Student: What is the target, and where does the binder sit?

Tutor: It is a xylose isomerase-like TIM barrel domain-containing protein. The site is mostly helical, with some loop residues and a strand near the start of the chain.

Student: Here is the target sequence: MRRLQVYQSLWSMQPHDASGEVLPLDRVAGMVADAGYAGLAIDLGAADVEVAHAVRPHLEREGLTPLIVAFPRSVESLRETLIMAQDFGAPYVNVVGQVFPLTVEGAIPIIRKWIEMSDQIGMPVHFETHRNCITNDLFATLSMLDAIPEMRLAADLSHYMVDREFKLPLAKWERDLMSRCLARADSFQGRIASRQQIQLQIDFPQHAKWVTLFQEFWLEGLADWRVRNAQGDVVFLCELGPPEYAMTGGDGREMSNRWEEALKIKAMTERIWADLGGNT

And the starting design, a 91-residue minibinder: DDDDDDDFFDDDGDRVTRVAMVLARVLLRYYEDRLDDDDDDDDEDERRFARARVQDLRAILKLLARNRNSDDPDAPAQNRRILQILQKMAE

Computed backbone of the complex, before any changes:
């Protein structure tokens, strides 16, 4: 049986300014479970490791699985995070590598060392397609993937839309580059970008073409995952960041409701999964 | 006037859909036959893959048919992606 597991992110549930009330972690876990999410991501770039430990008992009580998003600043620092994630029972660690080689040739041994740690500990790693990290550049990442057949991605293609400034409609060669990333993805993230804005309000009429494009990416990615897997779980993370990911108006308020948008993206993904054959 | 023939060649989307449906039906028949073979020595992993393929191909045929009959301007692009996935299954 193959199951879609849709996750929420703790980072996504943070208020946009200091005047907003920070939700207690037991309330966060309750809301996430009541909404039908399967798990909660903890972004270690936005929260200290102590927060992951503090939320863990609430996730266990609610039957939610933790997912760790790691930002290792050295090769060795990932080891400790992988061990923690294994103890937490996480399905994988989402890696946003903060080691910055000058070349693809320099990146390859770093990625290989992280994969070796993953194998030694028994905790899968997925390298996120993300700006300002070792996988920042689309072309360099594709070269790493070619050189390292065992390298797996977490596909957050919003970052590449902005980084490449892709204009719609995508040219065939541009769309094919996205397909190469999706073919190597073992998890997916639901953030919709334009060519200049990393996170769009999904209900604004002017954004409809971008919403359509990302649903096409998710259809392809999940279908390709089903080609490669006869069983197991695939994680789809609805990760909508606060400002400055979220756009604010002149009054400093966010222009849309991220909790509600995440639920809509969850519904889109669940419909796509059902169209592909569902939990079978 | 320019030489843009895009509207004249929009039947390429319908052709892609027809090719995808033919390929999906051929693949479906292949995997159904593999599951029905009583003297097949396939191991459990091979049978699990064949069952997954049959389930996915049946769902894909419904999706292709729905998209073929849809006025949604995004339906042809979806069917092009589905064809690419079917080609991977055939590898």
């Amino acid at each position: 049986m193959r199951r879609l597991q849709v996750y929420q992110s703790l980072w996504s549930m943070q208020p946009h300014d200091a005047s907003g009330e920070v939700l207690p972690l037991d309330r966060v876990a309750g809301m996430v479970a009541d909404a039908g999410y399967a798990g909660l991501a903890i972004d270690l770039g936005a929260a200290d490791v102590e927060v992951a430990h503090a939320v863990r008992p609430h996730l266990e009580r609610e039957g939610l699985t933790p997912l760790i998003v790691a930002f290792p600043r050295s090769v060795e620092s990932l080891r400790e995070t992988l061990i923690m994630a294994q103890d937490f029972g996480a399905p994988y660690v989402n890696v946003v590598g903060q080691v910055f080689p000058l070349t693809v040739e320099g990146a390859i041994p770093i990625i290989r060392k992280w994969i070796e740690m993953s194998d030694q500990i028994g905790m899968p790693v997925h390298f996120e397609t993300h700006r300002n990290c070792i996988t920042n550049d689309l072309f360099a990442t594709l070269s790493m993937l070619d050189a390292i057949p065992e390298m797996r991605l977490a596909a957050d293609l919003s970052h590449y839309m902005v980084d490449r400034e892709f204009k719609l409609p995508l040219a065939k060669w541009e769309r094919d580059l996205m397909s190469r990333c999706l073919a190597r993805a073992d998890s997916f993230q639901g953030r919709i970008a334009s060519r200049q804005q990393i996170q769009l309000q999904i209900d604004f009429p002017q954004h409809a073409k971008w919403v359509t494009l990302f649903q096409e990416f998710w259809l392809e990615g999940l279908a390709d995952w089903r080609v490669r897997n006869a069983q197991g779980d695939v994680v789809f993370l609805c990760e909508l960041g606060p400002p400055e990911y979220a756009m604010t108006g002149g009054d400093g308020r966010e222009m849309s409701n991220r909790w509600e948008e995440a639920l809509k993206i969850k519904a889109m993904t669940e419909r796509i999964w059902a169209d592909l054959g569902g939990n079978t | 006037d320019d030489d843009d023939d895009d509207d004249f060649f929009d039947d390429d989307g319908d052709r892609v859909t027809r090719v995808a449906m033919v390929l999906a039906r051929v693949l479906l028949r292949y995997y159904e036959d593999r599951l029905d073979d009583d003297d097949d020595d396939d191991d459990e992993d091979e049978r699990r893959f064949a069952r997954a393929r049959v389930q996915d191909l049946r769902a894909i045929l419904k999706l292709l048919a729905r998209n073929r009959n849809s006025d949604d301007p995004d339906a042809p692009a979806q069917n092009r992606r589905i064809l690419q996935i079917l080609q991977k299954m055939a590898e």

Tutor: The binder's second helix lies against target Arg2, Arg226, Val227, Ala230, Gln231, Asp275, Leu276 and Thr280, while its third follows the stretch from Thr212 to Val227. Every structure and outcome here comes from computer prediction, with nothing measured in an experiment.

Student: How does the mutant Gln55His/Ile60Trp/Asp74Glu fare?

Tutor: Binder Gln55 hydrogen-bonds to target Thr280 and Asp74 to target Thr212, while Ile60 has no regular partner. Predicted binding is essentially unchanged. The binder settles in another position, where none of the new residues keeps a contact, so we learn little about each.

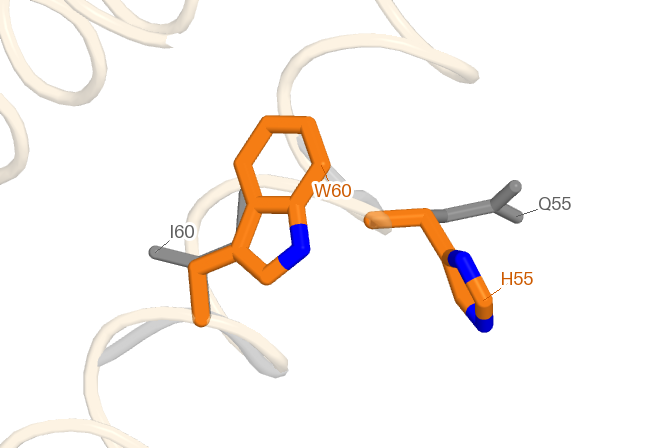
Gln55His and Ile60Trp, with the old binder overlaid on the new pose, old side chains gray and new ones orange; target residues, blue in these close-ups, are too distant to appear. Each close-up shows one of several predicted models, with close polar atoms joined by dashes; a bond that most other predictions lack is treated as absent in the text.

Student: What about Arg48Leu/Asp56Ser/Arg66Lys?

Tutor: Binder Arg48 rests against target Ala230 and hydrogen-bonds to Gln231. Asp56 forms salt bridges with target Arg2 and Arg226, and Arg66 with target Asp275. Predicted affinity holds about level. The binder docks differently and the replacements find no lasting partners; the contacts don't explain why losing those bridges costs so little.

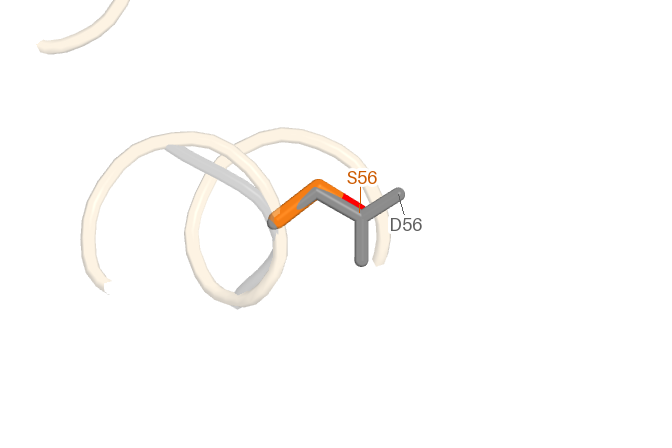
Asp56Ser, with the old binder overlaid on the new pose and no target residue within drawing range.

Student: And Ala59Val/Arg66His/Lys88Ile?

Tutor: Binder Ala59 touches target Leu276, while Arg66 and Lys88 pair with target Asp275 and Asp224. Predicted binding is reduced. The binder shifts, leaving all three positions disengaged. Removing positive charges that face aspartates may contribute, though the bulkier valine could too.

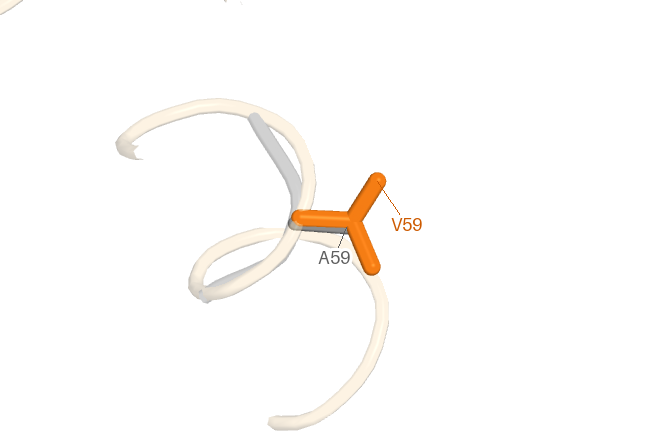
Ala59Val, with the old binder superimposed on the new pose and no target residue nearby.

Student: What happens with Phe49Trp/Arg53Val?

Tutor: Binder Phe49 leans on target Ala230, and Arg53 lies along target Val227, hydrogen-bonding to its backbone. Predicted affinity falls. Neither replacement holds a contact in the altered pose. A valine side chain cannot make that hydrogen bond, and tryptophan may be too large, but their effects can't be separated.

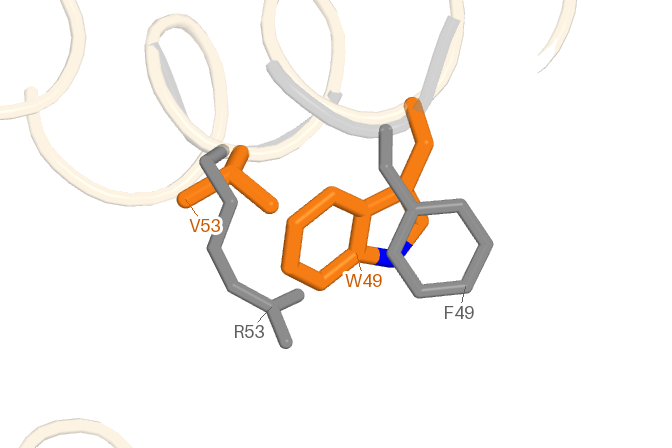
Arg53Val and Phe49Trp, with the old binder overlaid on the new pose and no target residue near enough to show.

Student: How about Asp1Gly/Asp74Glu?

Tutor: Binder Asp1 sits in a loop with no consistent target contact, and Asp74 hydrogen-bonds to target Thr212. There is no clear difference in predicted binding. Glu74 still touches Thr212 without the hydrogen bond, which suggests that bond is dispensable.

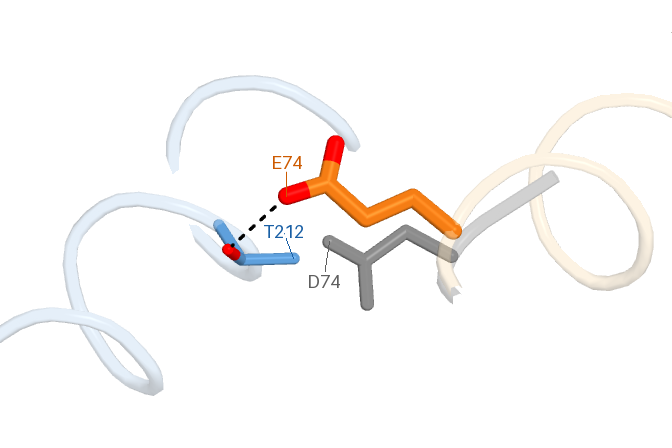
Asp74Glu beside target Thr212.

Student: What does Phe49Tyr/Arg53Lys/Ala77Gly do?

Tutor: Binder Phe49 and Arg53 meet target Ala230 and Val227, and Ala77 only grazes target Glu216. Predicted affinity stays about the same. Tyr49 now hydrogen-bonds to the Val227 backbone and Lys53 to the Arg226 backbone, although the lysine also nears positively charged Arg2. Gly77 still skims Glu216.

Elsewhere, binder Gln84 gains hydrogen bonds to target Ser179 and Glu220, while the Arg48 hydrogen bond and some packing by Gln55 and Met89 disappear. The gains and losses probably offset each other.

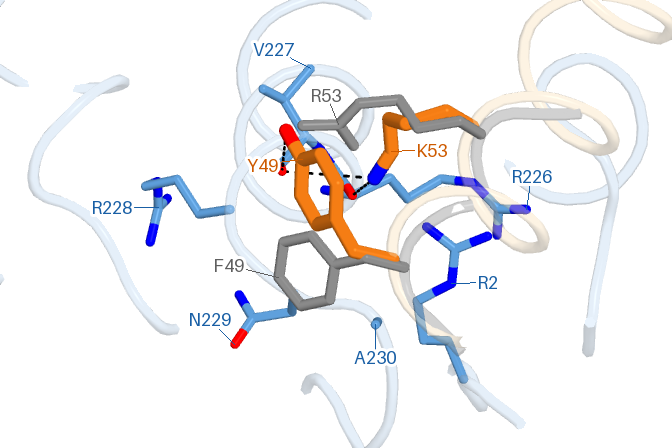
Arg53Lys and Phe49Tyr with target Arg2 and the stretch from Arg226 to Ala230.

Student: And Arg48Leu/Gln78Arg?

Tutor: Binder Arg48 contacts target Ala230 and Gln231, and Gln78 lies against target Leu219. Predicted binding is again about unchanged. Leu48 keeps the packing without the hydrogen bond, Arg78 still meets Leu219, and binder Ala59 loses touch with target Leu276. The carbon portions of these side chains may matter more than their tips.

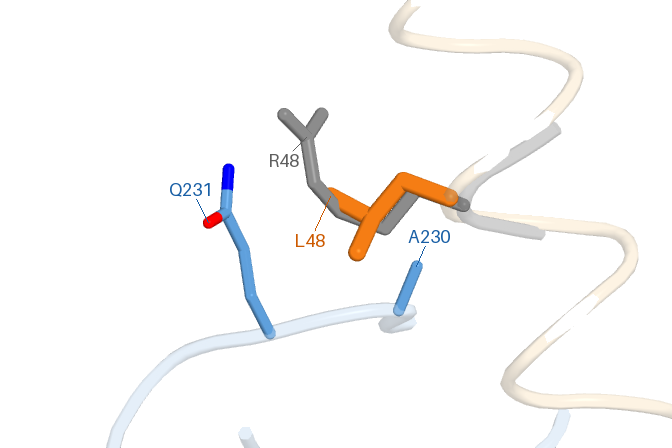
Arg48Leu next to target Ala230 and Gln231.

Student: What comes of Gln78Glu/Lys88Arg?

Tutor: Binder Gln78 touches target Leu219, and Lys88 forms a salt bridge with target Asp224. Predicted affinity hardly moves. The binder takes up another position, with neither new residue engaged, so this doesn't show how they would suit the original site.

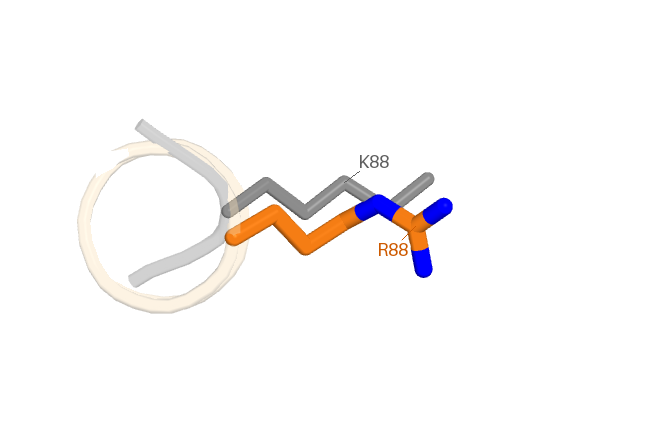
Lys88Arg, with the old binder overlaid on the new pose and no target residue in range.

Student: How does Arg66Asn/Arg81His turn out?

Tutor: Both binder arginines have mixed surroundings. Arg66 pairs with target Asp275 but is near Arg271, and Arg81 pairs with target Glu216 but lies against Arg175. Predicted binding remains much the same. The pose changes and both positions lose their contacts. Perhaps repulsion was already cancelling part of each attraction.

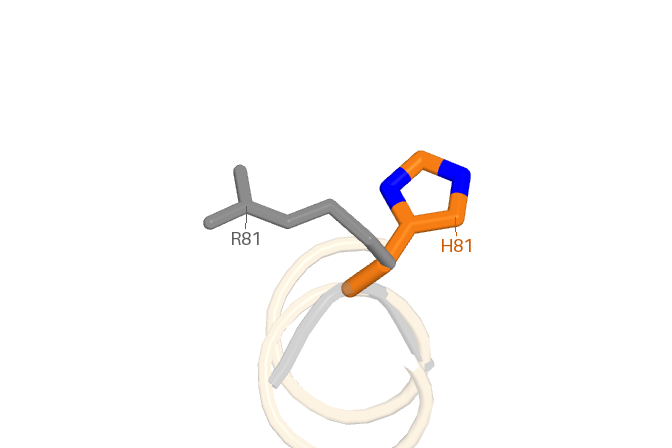
Arg81His, with the old binder superimposed on the new pose and no target residue close by.

Student: What about Arg48Phe/Ala52Tyr/Ala59Tyr?

Tutor: Binder Arg48 meets target Ala230 and Gln231. Ala52 nestles against Ala230, with a backbone hydrogen bond to target Arg2, and Ala59 touches target Leu276. Here predicted affinity falls. The binder relocates, and none of the rings finds a stable partner. Plausibly they need more room than a closely seated helix allows, though no single change can be blamed.

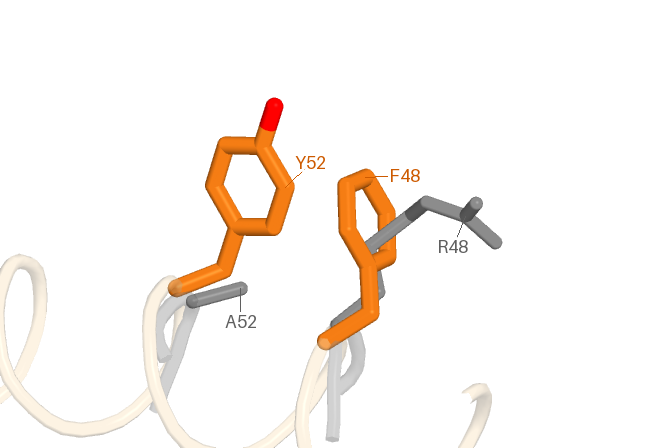
Arg48Phe and Ala52Tyr, with the old binder overlaid on the new pose and no target residue within reach.

Student: And Glu44Ala/Arg48Glu/Gln55His?

Tutor: Binder Glu44 has no regular partner, while Arg48 and Gln55 hydrogen-bond to target Gln231 and Thr280. Predicted binding is roughly unchanged. The binder sits differently, with no persistent contact at these positions, and the contacts don't account for the result. None of the changes so far is kept, so the working design is still the starting one.

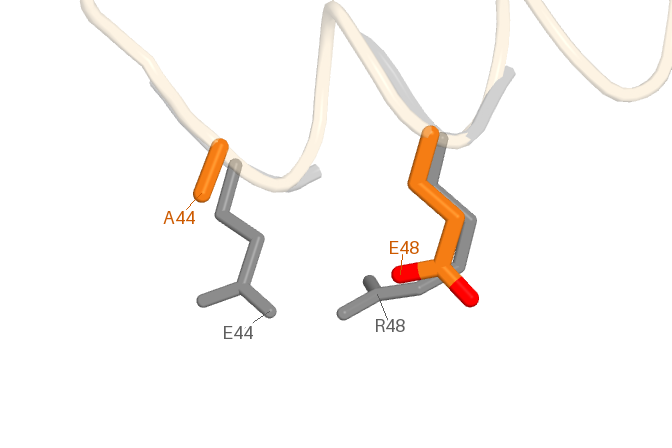
Arg48Glu and Glu44Ala, with the old binder overlaid on the new pose and no target residue near enough to draw.

Student: What happens with Asp1Gly/Val19Glu/Ile60Trp?

Tutor: Binder Asp1 in the loop, Val19 in the first helix and Ile60 in the second all lack consistent target contacts. Predicted binding is improved, and this mutant becomes the working design. Trp60 reaches target Ala223 and Leu276 and hydrogen-bonds to the Leu276 backbone, while Gly1 and Glu19 remain unengaged. Binder Asp56 adds packing against target Arg226, Ala77 closes on Glu216, and Gln84 hydrogen-bonds to Ser179; Ala59 and Met89 lose their contacts.

Tryptophan offers a broad nonpolar ring and a hydrogen-bond donor, which seems to suit this patch. Yet it brought no predicted gain alongside Gln55His/Asp74Glu, and Val19Glu could act indirectly, so the credit belongs to the combination.

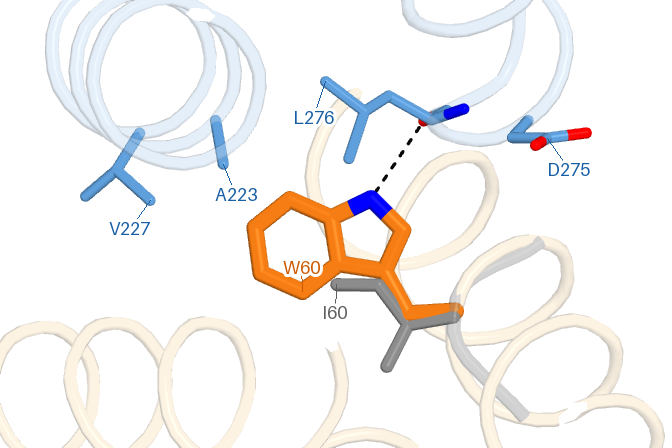
Ile60Trp among target Ala223, Val227, Asp275 and Leu276.

Student: How does Asp56Thr/Lys88Arg compare with that working design?

Tutor: Binder Asp56 bridges target Arg2 and Arg226, and Lys88 pairs with target Asp224. Predicted affinity falls sharply, so neither change is kept. Arg88 preserves its salt bridge, but Thr56 makes only a hydrogen bond to Arg2. Binder Gln84 loses its bonds to target Ser179 and Glu220, while Trp60, Ile85 and Met89 gain contact with target Val227.

The likeliest cause is losing the negative charge between the arginines. That is an inference, since the change isn't isolated, and Asp56Ser was tolerated earlier in a mutant that docked differently.

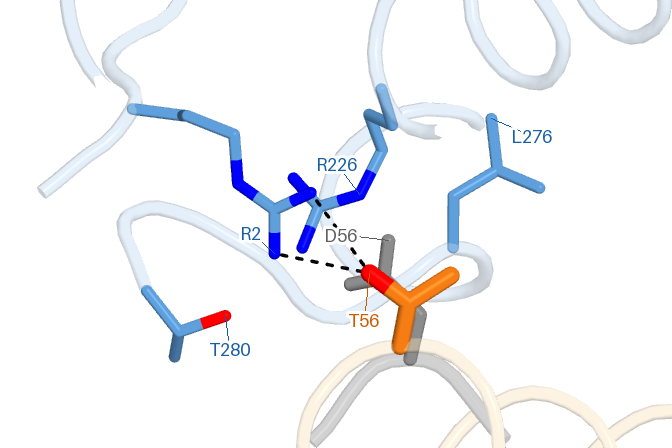
Asp56Thr with target Arg2, Arg226, Leu276 and Thr280.

Student: And Asp74Ser/Arg81Ile?

Tutor: In the working design, binder Asp74 hydrogen-bonds to target Thr212, and Arg81 lies against target Glu220 and the like-charged Arg175. Predicted affinity rises, and both changes are carried forward. Ser74 hydrogen-bonds to target Glu216, and Ile81 rests against Glu216 and Glu220.

Serine can donate a hydrogen bond to a glutamate, which an acidic side chain would tend to repel. Isoleucine probably covers the glutamates' carbon stems while relieving repulsion from Arg175. Either change could be responsible, and removing Arg81 brought no predicted gain in Arg66Asn/Arg81His.

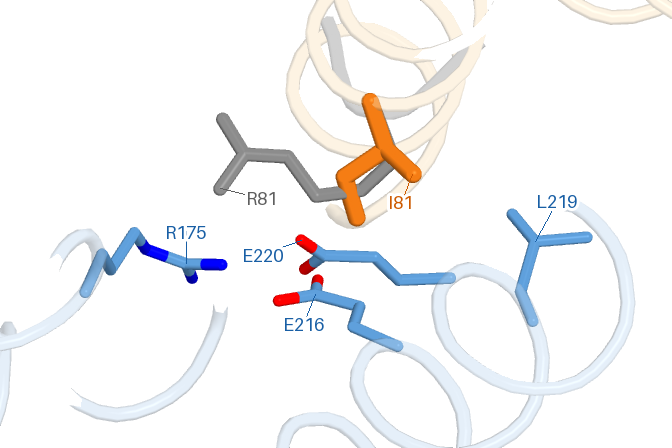
Arg81Ile with target Arg175, Glu216, Leu219 and Glu220.

Student: Which design is best overall?

Tutor: That one, carrying Asp1Gly/Val19Glu/Ile60Trp/Asp74Ser/Arg81Ile. Its predicted binding is improved over the start, and its interface is modelled with confidence.

Its sequence is: GDDDDDDFFDDDGDRVTREAMVLARVLLRYYEDRLDDDDDDDDEDERRFARARVQDLRAWLKLLARNRNSDDPSAPAQNRIILQILQKMAE

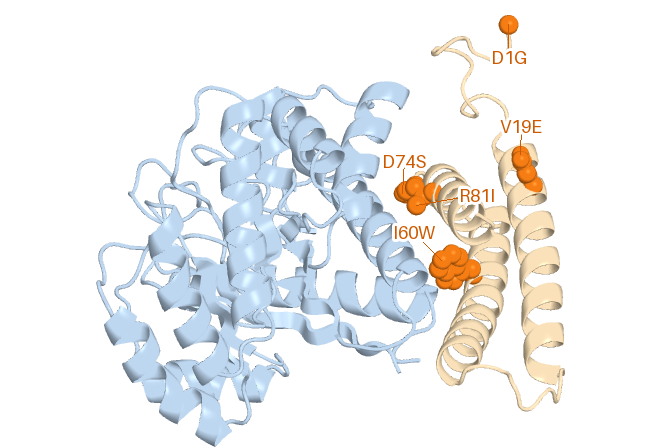
The whole final complex, with the target pale blue, the binder pale orange and side chains that differ from the start as orange spheres.

Student: So what does this target want from a binder?

Tutor: On the binder's second helix, the predictions favor aspartate at 56 between target Arg2 and Arg226, tryptophan at 60 against target Ala223, Val227 and Leu276, and a long hydrogen-bond donor at 53 near Val227. Positions 52 and 59 seem best left small, while 48 is more forgiving.

On the third helix, they favor serine at 74 with isoleucine at 81, facing target Glu216 and Glu220, and retain nonpolar Ile85 and Met89 along target Ala223 to Val227. The best design also keeps positive charges at 66 and 88, opposite target Asp275 and Asp224.

They argue against threonine at 56, aromatic rings at 48, 52 and 59 together, tryptophan at 49 with valine at 53, and removing the charges at 66 and 88 while enlarging 59. Because these changes came in groups, the combinations are better supported than any single residue.